The binder covered a largely nonpolar surface on the nucleoid-associated protein HMPREF9439_00245 from Pseudomonadota, made up of a methionine-rich helix, part of a later helix and the C-terminal tail. It was a 94-residue helical minibinder whose third helix supplied most of the contact.

Target sequence: MKGFGGMGQMGQMMKQAQMMQMNIQKAQKELETIEVTGEAGNGMVKVTMTCKNVCRRVMIDDSLVGADADREMLEDLLLTAINDASKKVEAETNAKISKATGGMKLPF

Starting binder: SRERFRRKLNKVADLMVNAKDEAELDRIAREGAEEAKRDYEEAERAGDEEGAALAAKLVFWTIVSAAIHRLALFMGPGTRERLRRQQREFRRRQ

Computed backbone of the complex, before any changes:
Amino acid sequence: MKGFGGMGQMGQMMKQAQMMQMNIQKAQKELETIEVTGEAGNGMVKVTMTCKNVCRRVMIDDSLVGADADREMLEDLLLTAINDASKKVEAETNAKISKATGGMKLPF
Amino acid sequence: SRERFRRKLNKVADLMVNAKDEAELDRIAREGAEEAKRDYEEAERAGDEEGAALAAKLVFWTIVSAAIHRLALFMGPGTRERLRRQQREFRRRQ
């Protein structure tokens, strides 16, 4: 192609970058709507969080509260459920980024 | 030429990971892409095909890095810290 400028190679790379940028923006929008639920004690404590780590709901089984409740056990189950939710947030984020980049190893 | 590409890539990566907000990410991306475009044009004039290809790749990585770090800002400080750790590990393997 005579007269074909160098902008062809650059243009292709910019197009690929724009496509990747759009995929990452899509991943961000998907993450905005995702909530995860961390659990402990076979479901006796549940913590629901957004992928921005905003806690939306805490559920505590009736057996863990009241006059004879074990405070330390409740605290341990809450800690476990929160950490489980945090782990699930990380997993969702990693999955969406991997999908957006096609599993490409990034130099950053 | 490959050495120069690596140094510029690392410079952009360092600037991105330390950017405080989206406006700073956008500025780093714009300036980095403009510099890489000038490198591309210079390589084209010199008939340096490898230099032109590397400069085009630098534009790509600059734009994509900004997009990833924008997502990391959305996710919060913990995600930024993980990216800093990954960047340091990747650089050690170079």

All structures and binding effects here were computed, and would need experiments to confirm them. Each design was made from and compared with the reference, the best design up to that point, and edits were carried forward only where stated.

## Design 1: F74Q

Binder F74, in helix 3, lay against target Q28, E32 and K52. Scoring F74Q suggested essentially unchanged binding. Glutamine kept only Q28, so the ring's other contacts probably added little.

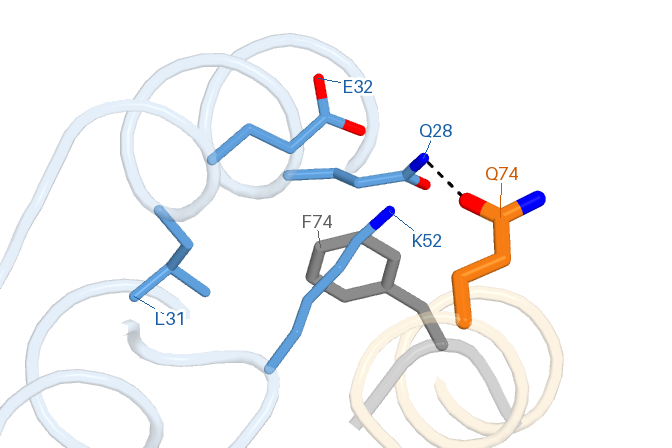
F74Q beside target Q28, L31, E32 and K52, with the old side chain gray, the new one orange and target residues blue. The close-ups each come from a single predicted structure, whose polar contacts are dashed; the description keeps to bonds found in a majority of the models.

## Design 2: W61I

In helix 3, binder W61 covered target tail residues M104, L106, P107 and F108. When it came to W61I, predicted binding stayed about where it was. Isoleucine retained P107 and F108, and binder F60 reached target M104, perhaps compensating.

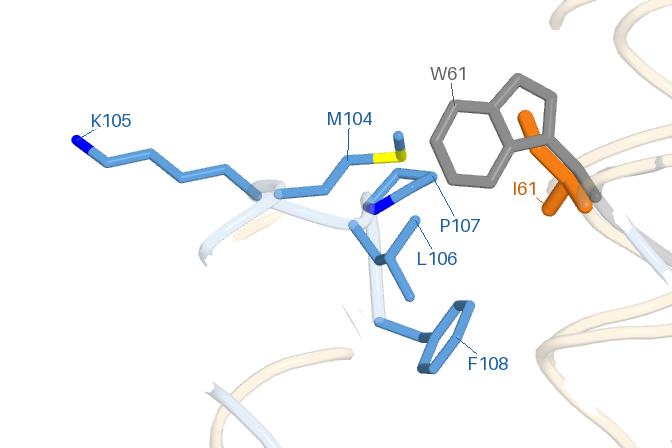
W61I with the target tail from M104 to F108.

## Design 3: A55I and F90Y

Binder A55 in helix 3 grazed target M10, while F90 in helix 4 rested on target P107. Computed binding for the pair was about the same. Both replacements kept those contacts, so the extra atoms apparently found little to do.

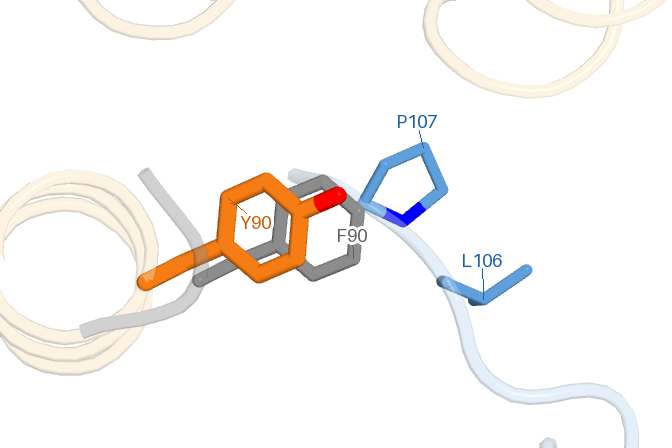
F90Y near target L106 and P107.

## Design 4: R82M

Binder R82, in helix 4, formed a salt bridge with target E90. The R82M variant was predicted to bind more strongly and became the reference. Methionine packed against target E90 and N94, while binder R85 took over the bridge. Binder I68 and L83 also reached target I97 and F108, respectively, although some other tail contacts went. The gain plausibly came from added packing with a charge pair preserved.

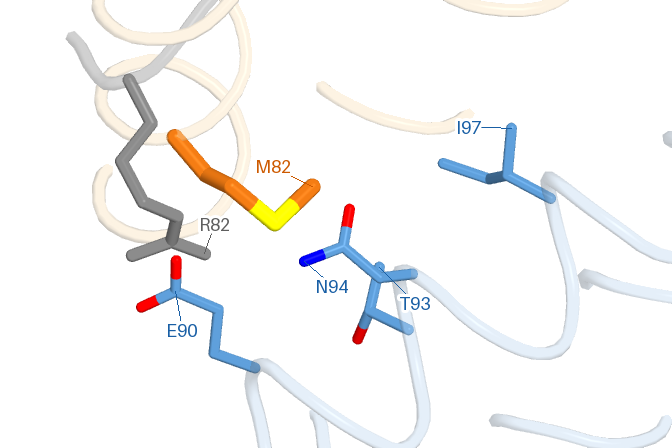
R82M among target E90, T93, N94 and I97.

## Design 5: E44D and E49K

Binder E44 in helix 2 brushed target G6, and E49 in helix 3 had no lasting target contact. In terms of predicted binding, these edits left the binder on par with the reference. Neither new residue engaged the target steadily, which may explain why even a charge reversal was tolerated.

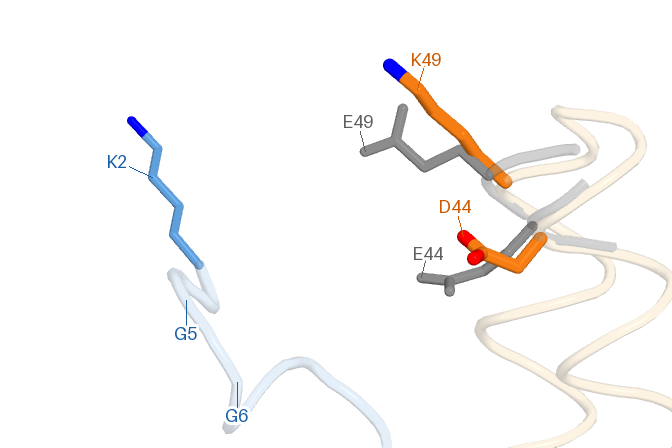
E44D and E49K with target K2, G5 and G6.

## Design 6: H69V

Binder H69, in helix 3, only just reached target F108. Scoring H69V suggested little change in binding. Valine and binder V17 both settled against F108, but contacts lost elsewhere with target M13 and M104 may have offset this.

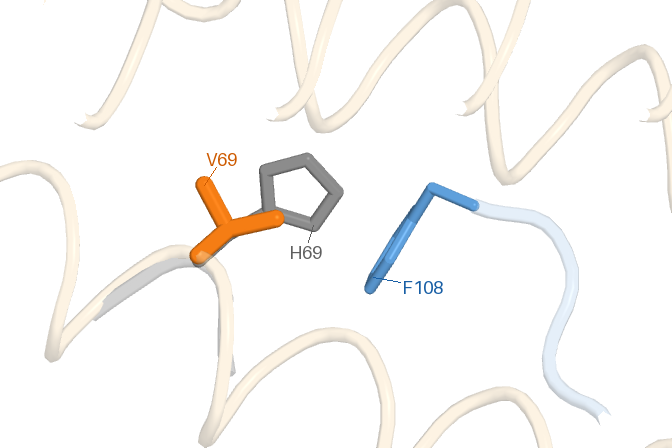
H69V beside target F108.

## Design 7: A56V

Early in helix 3, binder A56 touched target M10 and M13. With A56V, modelled binding held roughly steady. Valine added target Q9, suggesting spare room but little reward for filling it.

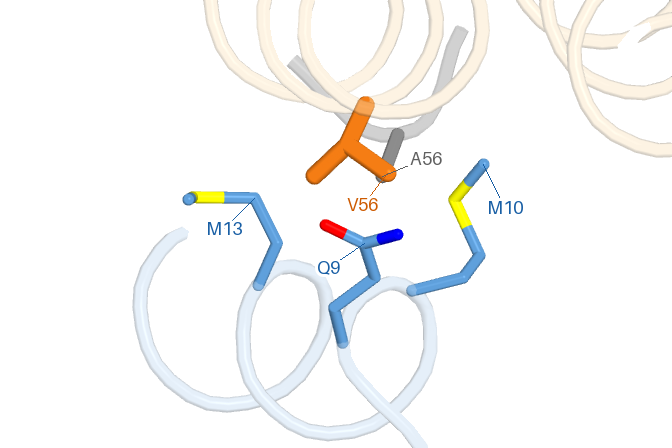
A56V with target Q9, M10 and M13.

## Design 8: K57Y

Binder K57, in helix 3, made glancing contact with target M13. The computed result for K57Y was largely unaltered binding. Tyrosine skimmed target M13, L106 and P107, probably too lightly for its ring to contribute much.

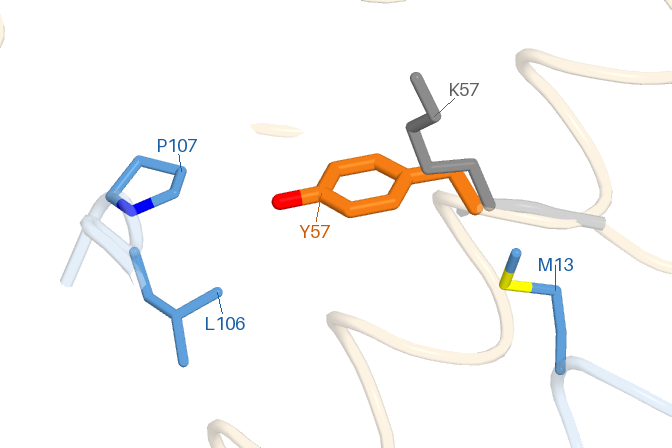
K57Y near target M13, L106 and P107.

## Design 9: Y40F

From helix 2, binder Y40 leaned on target G6, Q9 and M10. The Y40F variant was expected to bind on par with the reference. Phenylalanine kept Q9 and M10, implying that the hydroxyl was dispensable.

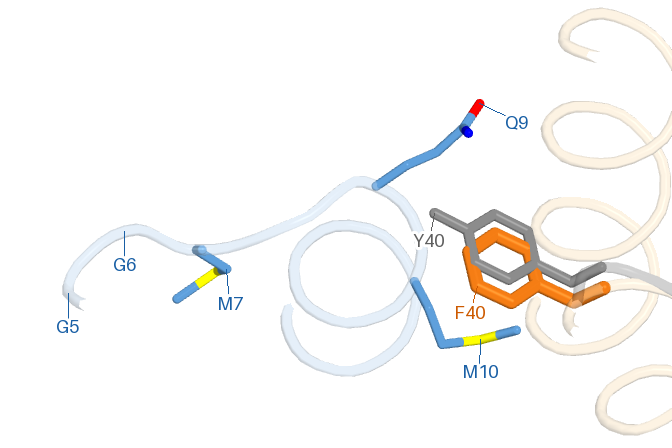
Y40F with target G5, G6, M7, Q9 and M10.

## Design 10: M75D

Late in helix 3, binder M75 nestled against target L31, C51 and K52. In predicted binding, M75D made the binder far inferior to the reference. Aspartate lost that packing, leaving a backbone hydrogen bond to target N53. A short, charged side chain probably paid heavily for shedding water beside this partly nonpolar patch.

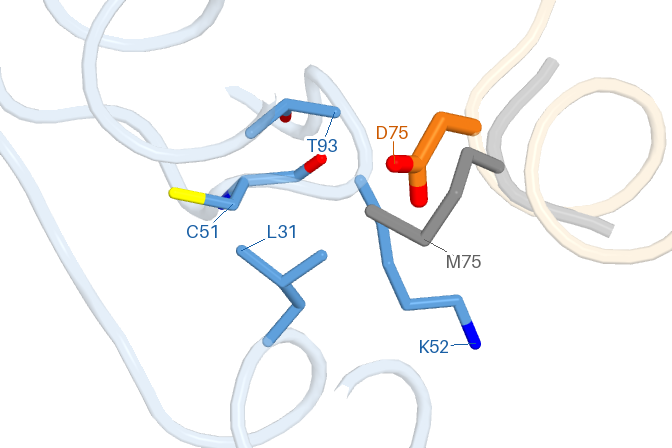
M75D among target L31, C51, K52 and T93.

## Design 11: F60L

Binder F60, in helix 3, contacted target M13, Q16, A17, M20 and M104. Scoring F60L suggested better binding, and it joined R82M in the reference. Leucine kept all these partners except M20, and binder I63 gained target M14. A smaller hydrophobic side chain may have fitted more comfortably between the target's helix and tail.

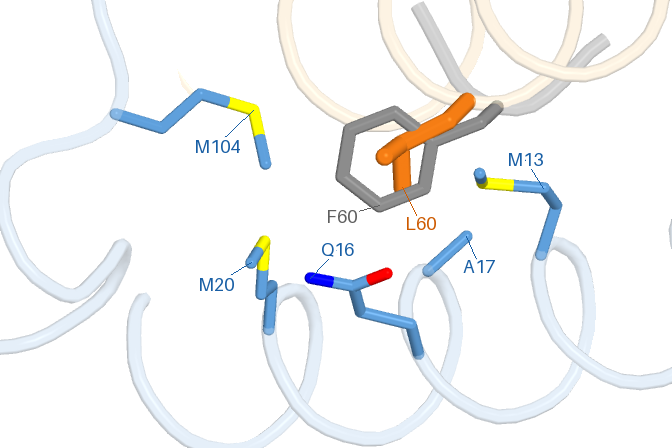
F60L among target M13, Q16, A17, M20 and M104.

## Design 12: Y40A and A56I

In this reference, binder Y40 touched target M10, and binder A56 touched target Q9. When it came to this pair, predicted binding hardly moved. Alanine scarcely reached M10, while isoleucine covered target Q9, M10 and M13, possibly making up for the missing ring.

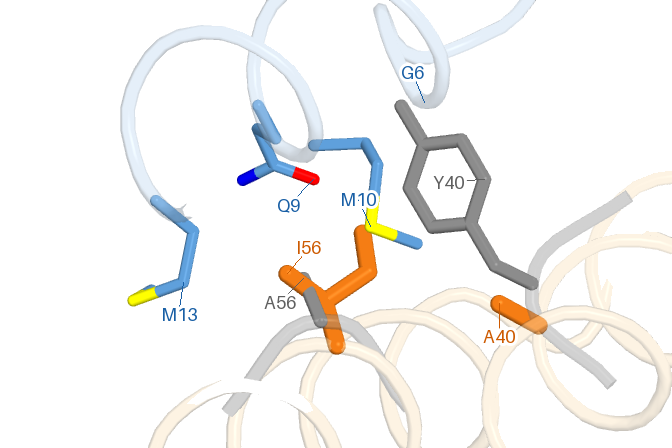
A56I and Y40A with target G6, Q9, M10 and M13.

## Design 13: Q86K

Binder Q86, in helix 4, hydrogen-bonded to target N94 and lay against target F108. Computed binding for Q86K was much the same. Lysine preserved both interactions, presumably because it too carries a hydrogen-bond donor on a flexible carbon chain.

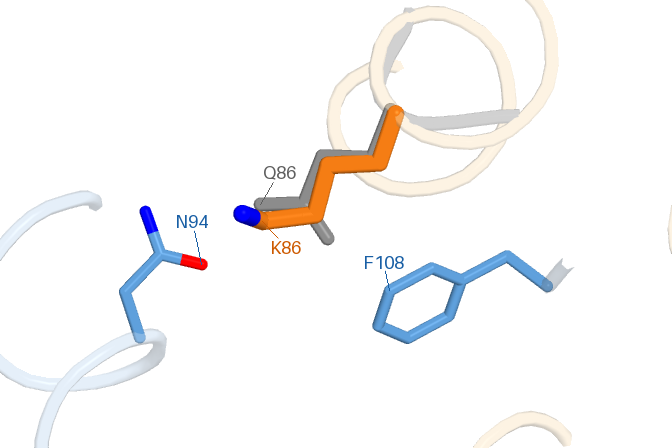
Q86K beside target N94 and F108.

## Design 14: L71I

Binder L71, in helix 3, spanned two target helices, meeting I24 and Q28 on one and I97 on the other. The L71I variant was predicted to bind far more weakly than the reference. Isoleucine lost I97, and contacts elsewhere with target Q9 and A17 disappeared. Branching nearer the backbone probably spoiled the fit despite the similar size and hydrophobicity.

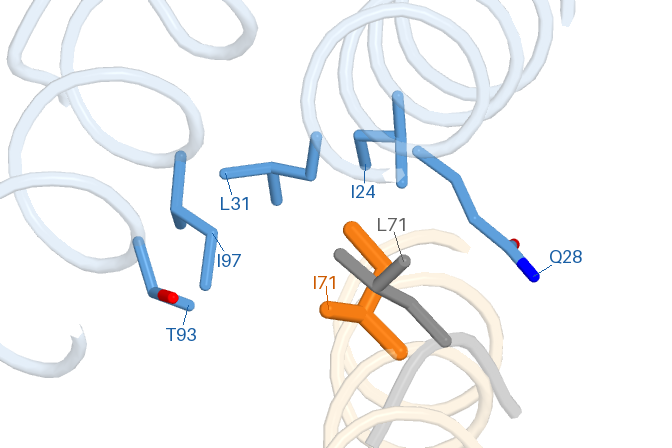
L71I among target I24, Q28, L31, T93 and I97.

## Design 15: H69V and M75L

Binder H69 now rested on target F108, and binder M75 on target L31, C51 and K52. In terms of expected binding, the pair made the binder superior to the reference, and both edits were carried forward. Valine kept F108 and leucine only L31, while binder V17 and S65 gained target F108 and binder L71 gained target L31. Closer nonpolar packing around both sites may have helped. H69V alone had been neutral on an earlier reference, but M75L was never tried alone, so neither could take the credit.

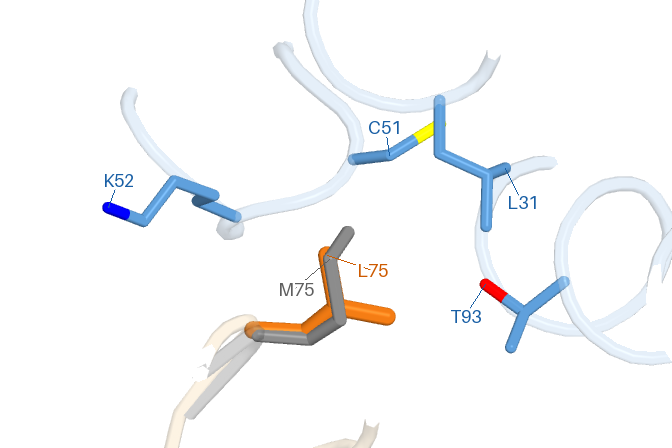
M75L with target L31, C51, K52 and T93.

## Design 16: K57V

Binder K57 still only brushed target M13. Scoring K57V suggested much poorer binding. Valine brushed M13 too, so direct contacts did not explain the drop. Binder W61 lost its hydrogen bond to the backbone of target K105, and valine, being beta-branched unlike lysine or the tolerated tyrosine, may have disturbed the helix here.

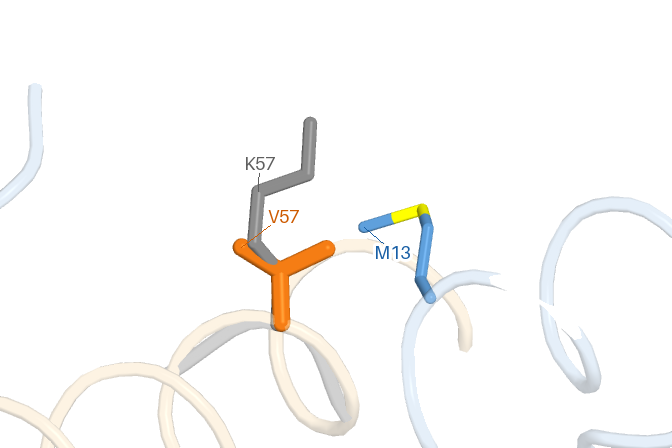
K57V near target M13, with the old binder laid onto the new pose.

## Design 17: S65A and F74R

In helix 3, binder S65 touched target F108, and binder F74 touched target Q28, E32 and K52. With these edits, modelled binding stayed close to where it was. Alanine retained F108 and arginine only Q28, again suggesting that position 74 did not need a ring.

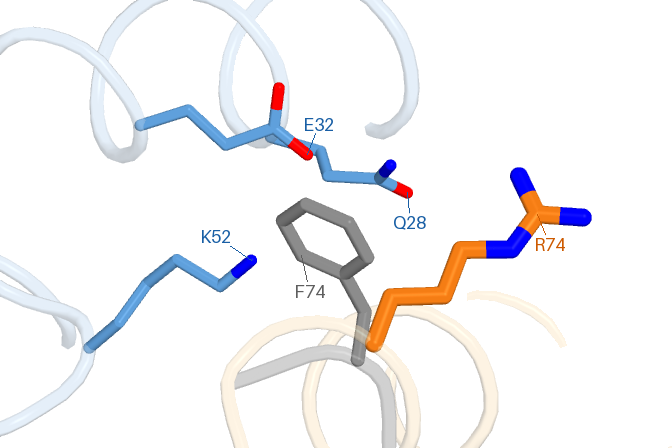
F74R beside target Q28, E32 and K52.

## Design 18: L60S and Q86W

Binder L60 met target M13, Q16, A17 and M104, while binder Q86 engaged target N94 and F108. The computed result for the pair was weaker binding. Serine kept only M13, and tryptophan packed against target N94, I97 and F108 without the hydrogen bond to N94. Lost nonpolar cover at 60, the altered fit at 86, or both could have been responsible.

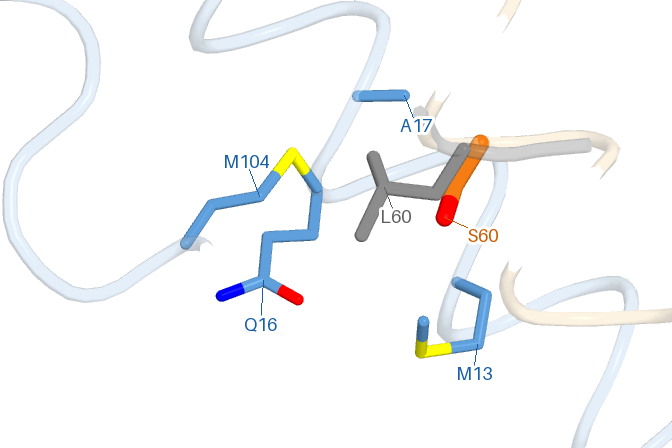
L60S with target M13, Q16, A17 and M104.

## Design 19: Q86K on a later reference

Binder Q86 still hydrogen-bonded to target N94 and touched target F108. The Q86K variant was expected to bind about as well as the reference. Lysine kept both and added a hydrogen bond to the F108 backbone, perhaps balanced by packing lost elsewhere on target I24 and L106.

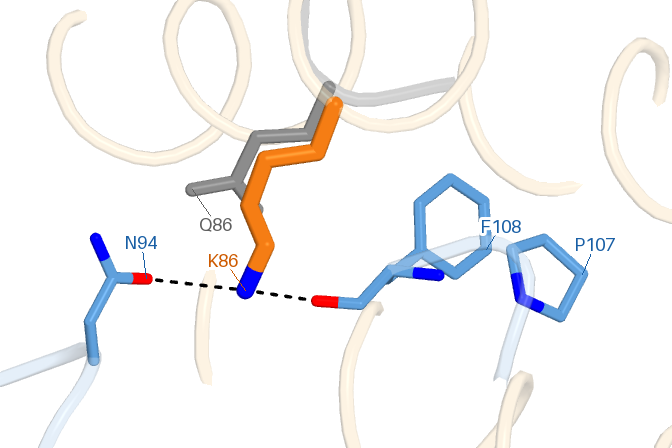
Q86K with target N94, P107 and F108.

## The overall best and what the target wanted

Design 15, carrying R82M, F60L, H69V and M75L, was the best overall. It was predicted to bind far better than the start, and its interface was modelled with confidence.

Final binder: SRERFRRKLNKVADLMVNAKDEAELDRIAREGAEEAKRDYEEAERAGDEEGAALAAKLVLWTIVSAAIVRLALFLGPGTREMLRRQQREFRRRQ

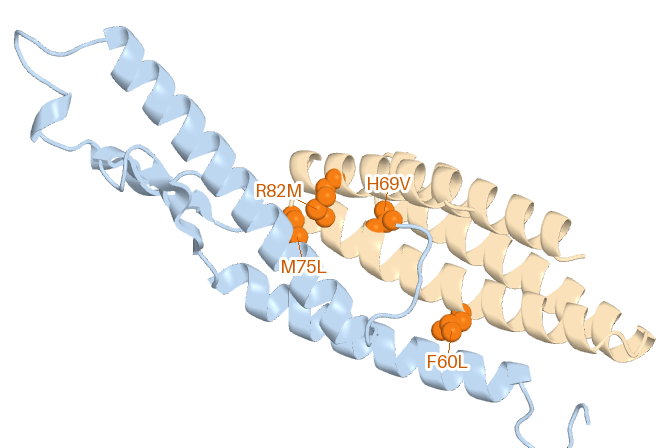
The final complex, with the target pale blue, the binder pale orange and side chains that differ from the start as orange spheres.

The predictions favored a nonpolar face on binder helix 3, with L60, I63, V64, A67, I68, L71 and L75 following the target helix from M13 to L31. Binder V17, S65, I68, V69 and L83 gathered around target F108. Several of these positions were never varied, so their roles rested on modelled contacts alone.

Among the side chains tried, the predictions favored leucine at binder positions 60 and 71, leucine at 75 together with valine at 69, and methionine at 82, with R85 pairing with target E90. Position 86 accepted glutamine or lysine as a hydrogen-bond partner for target N94, and binder positions 40, 56, 61 and 74 tolerated changes without clear gain. The predictions argued most strongly against aspartate at 75 and the beta-branched replacements at 57 and 71, and also against combining serine at 60 with tryptophan at 86.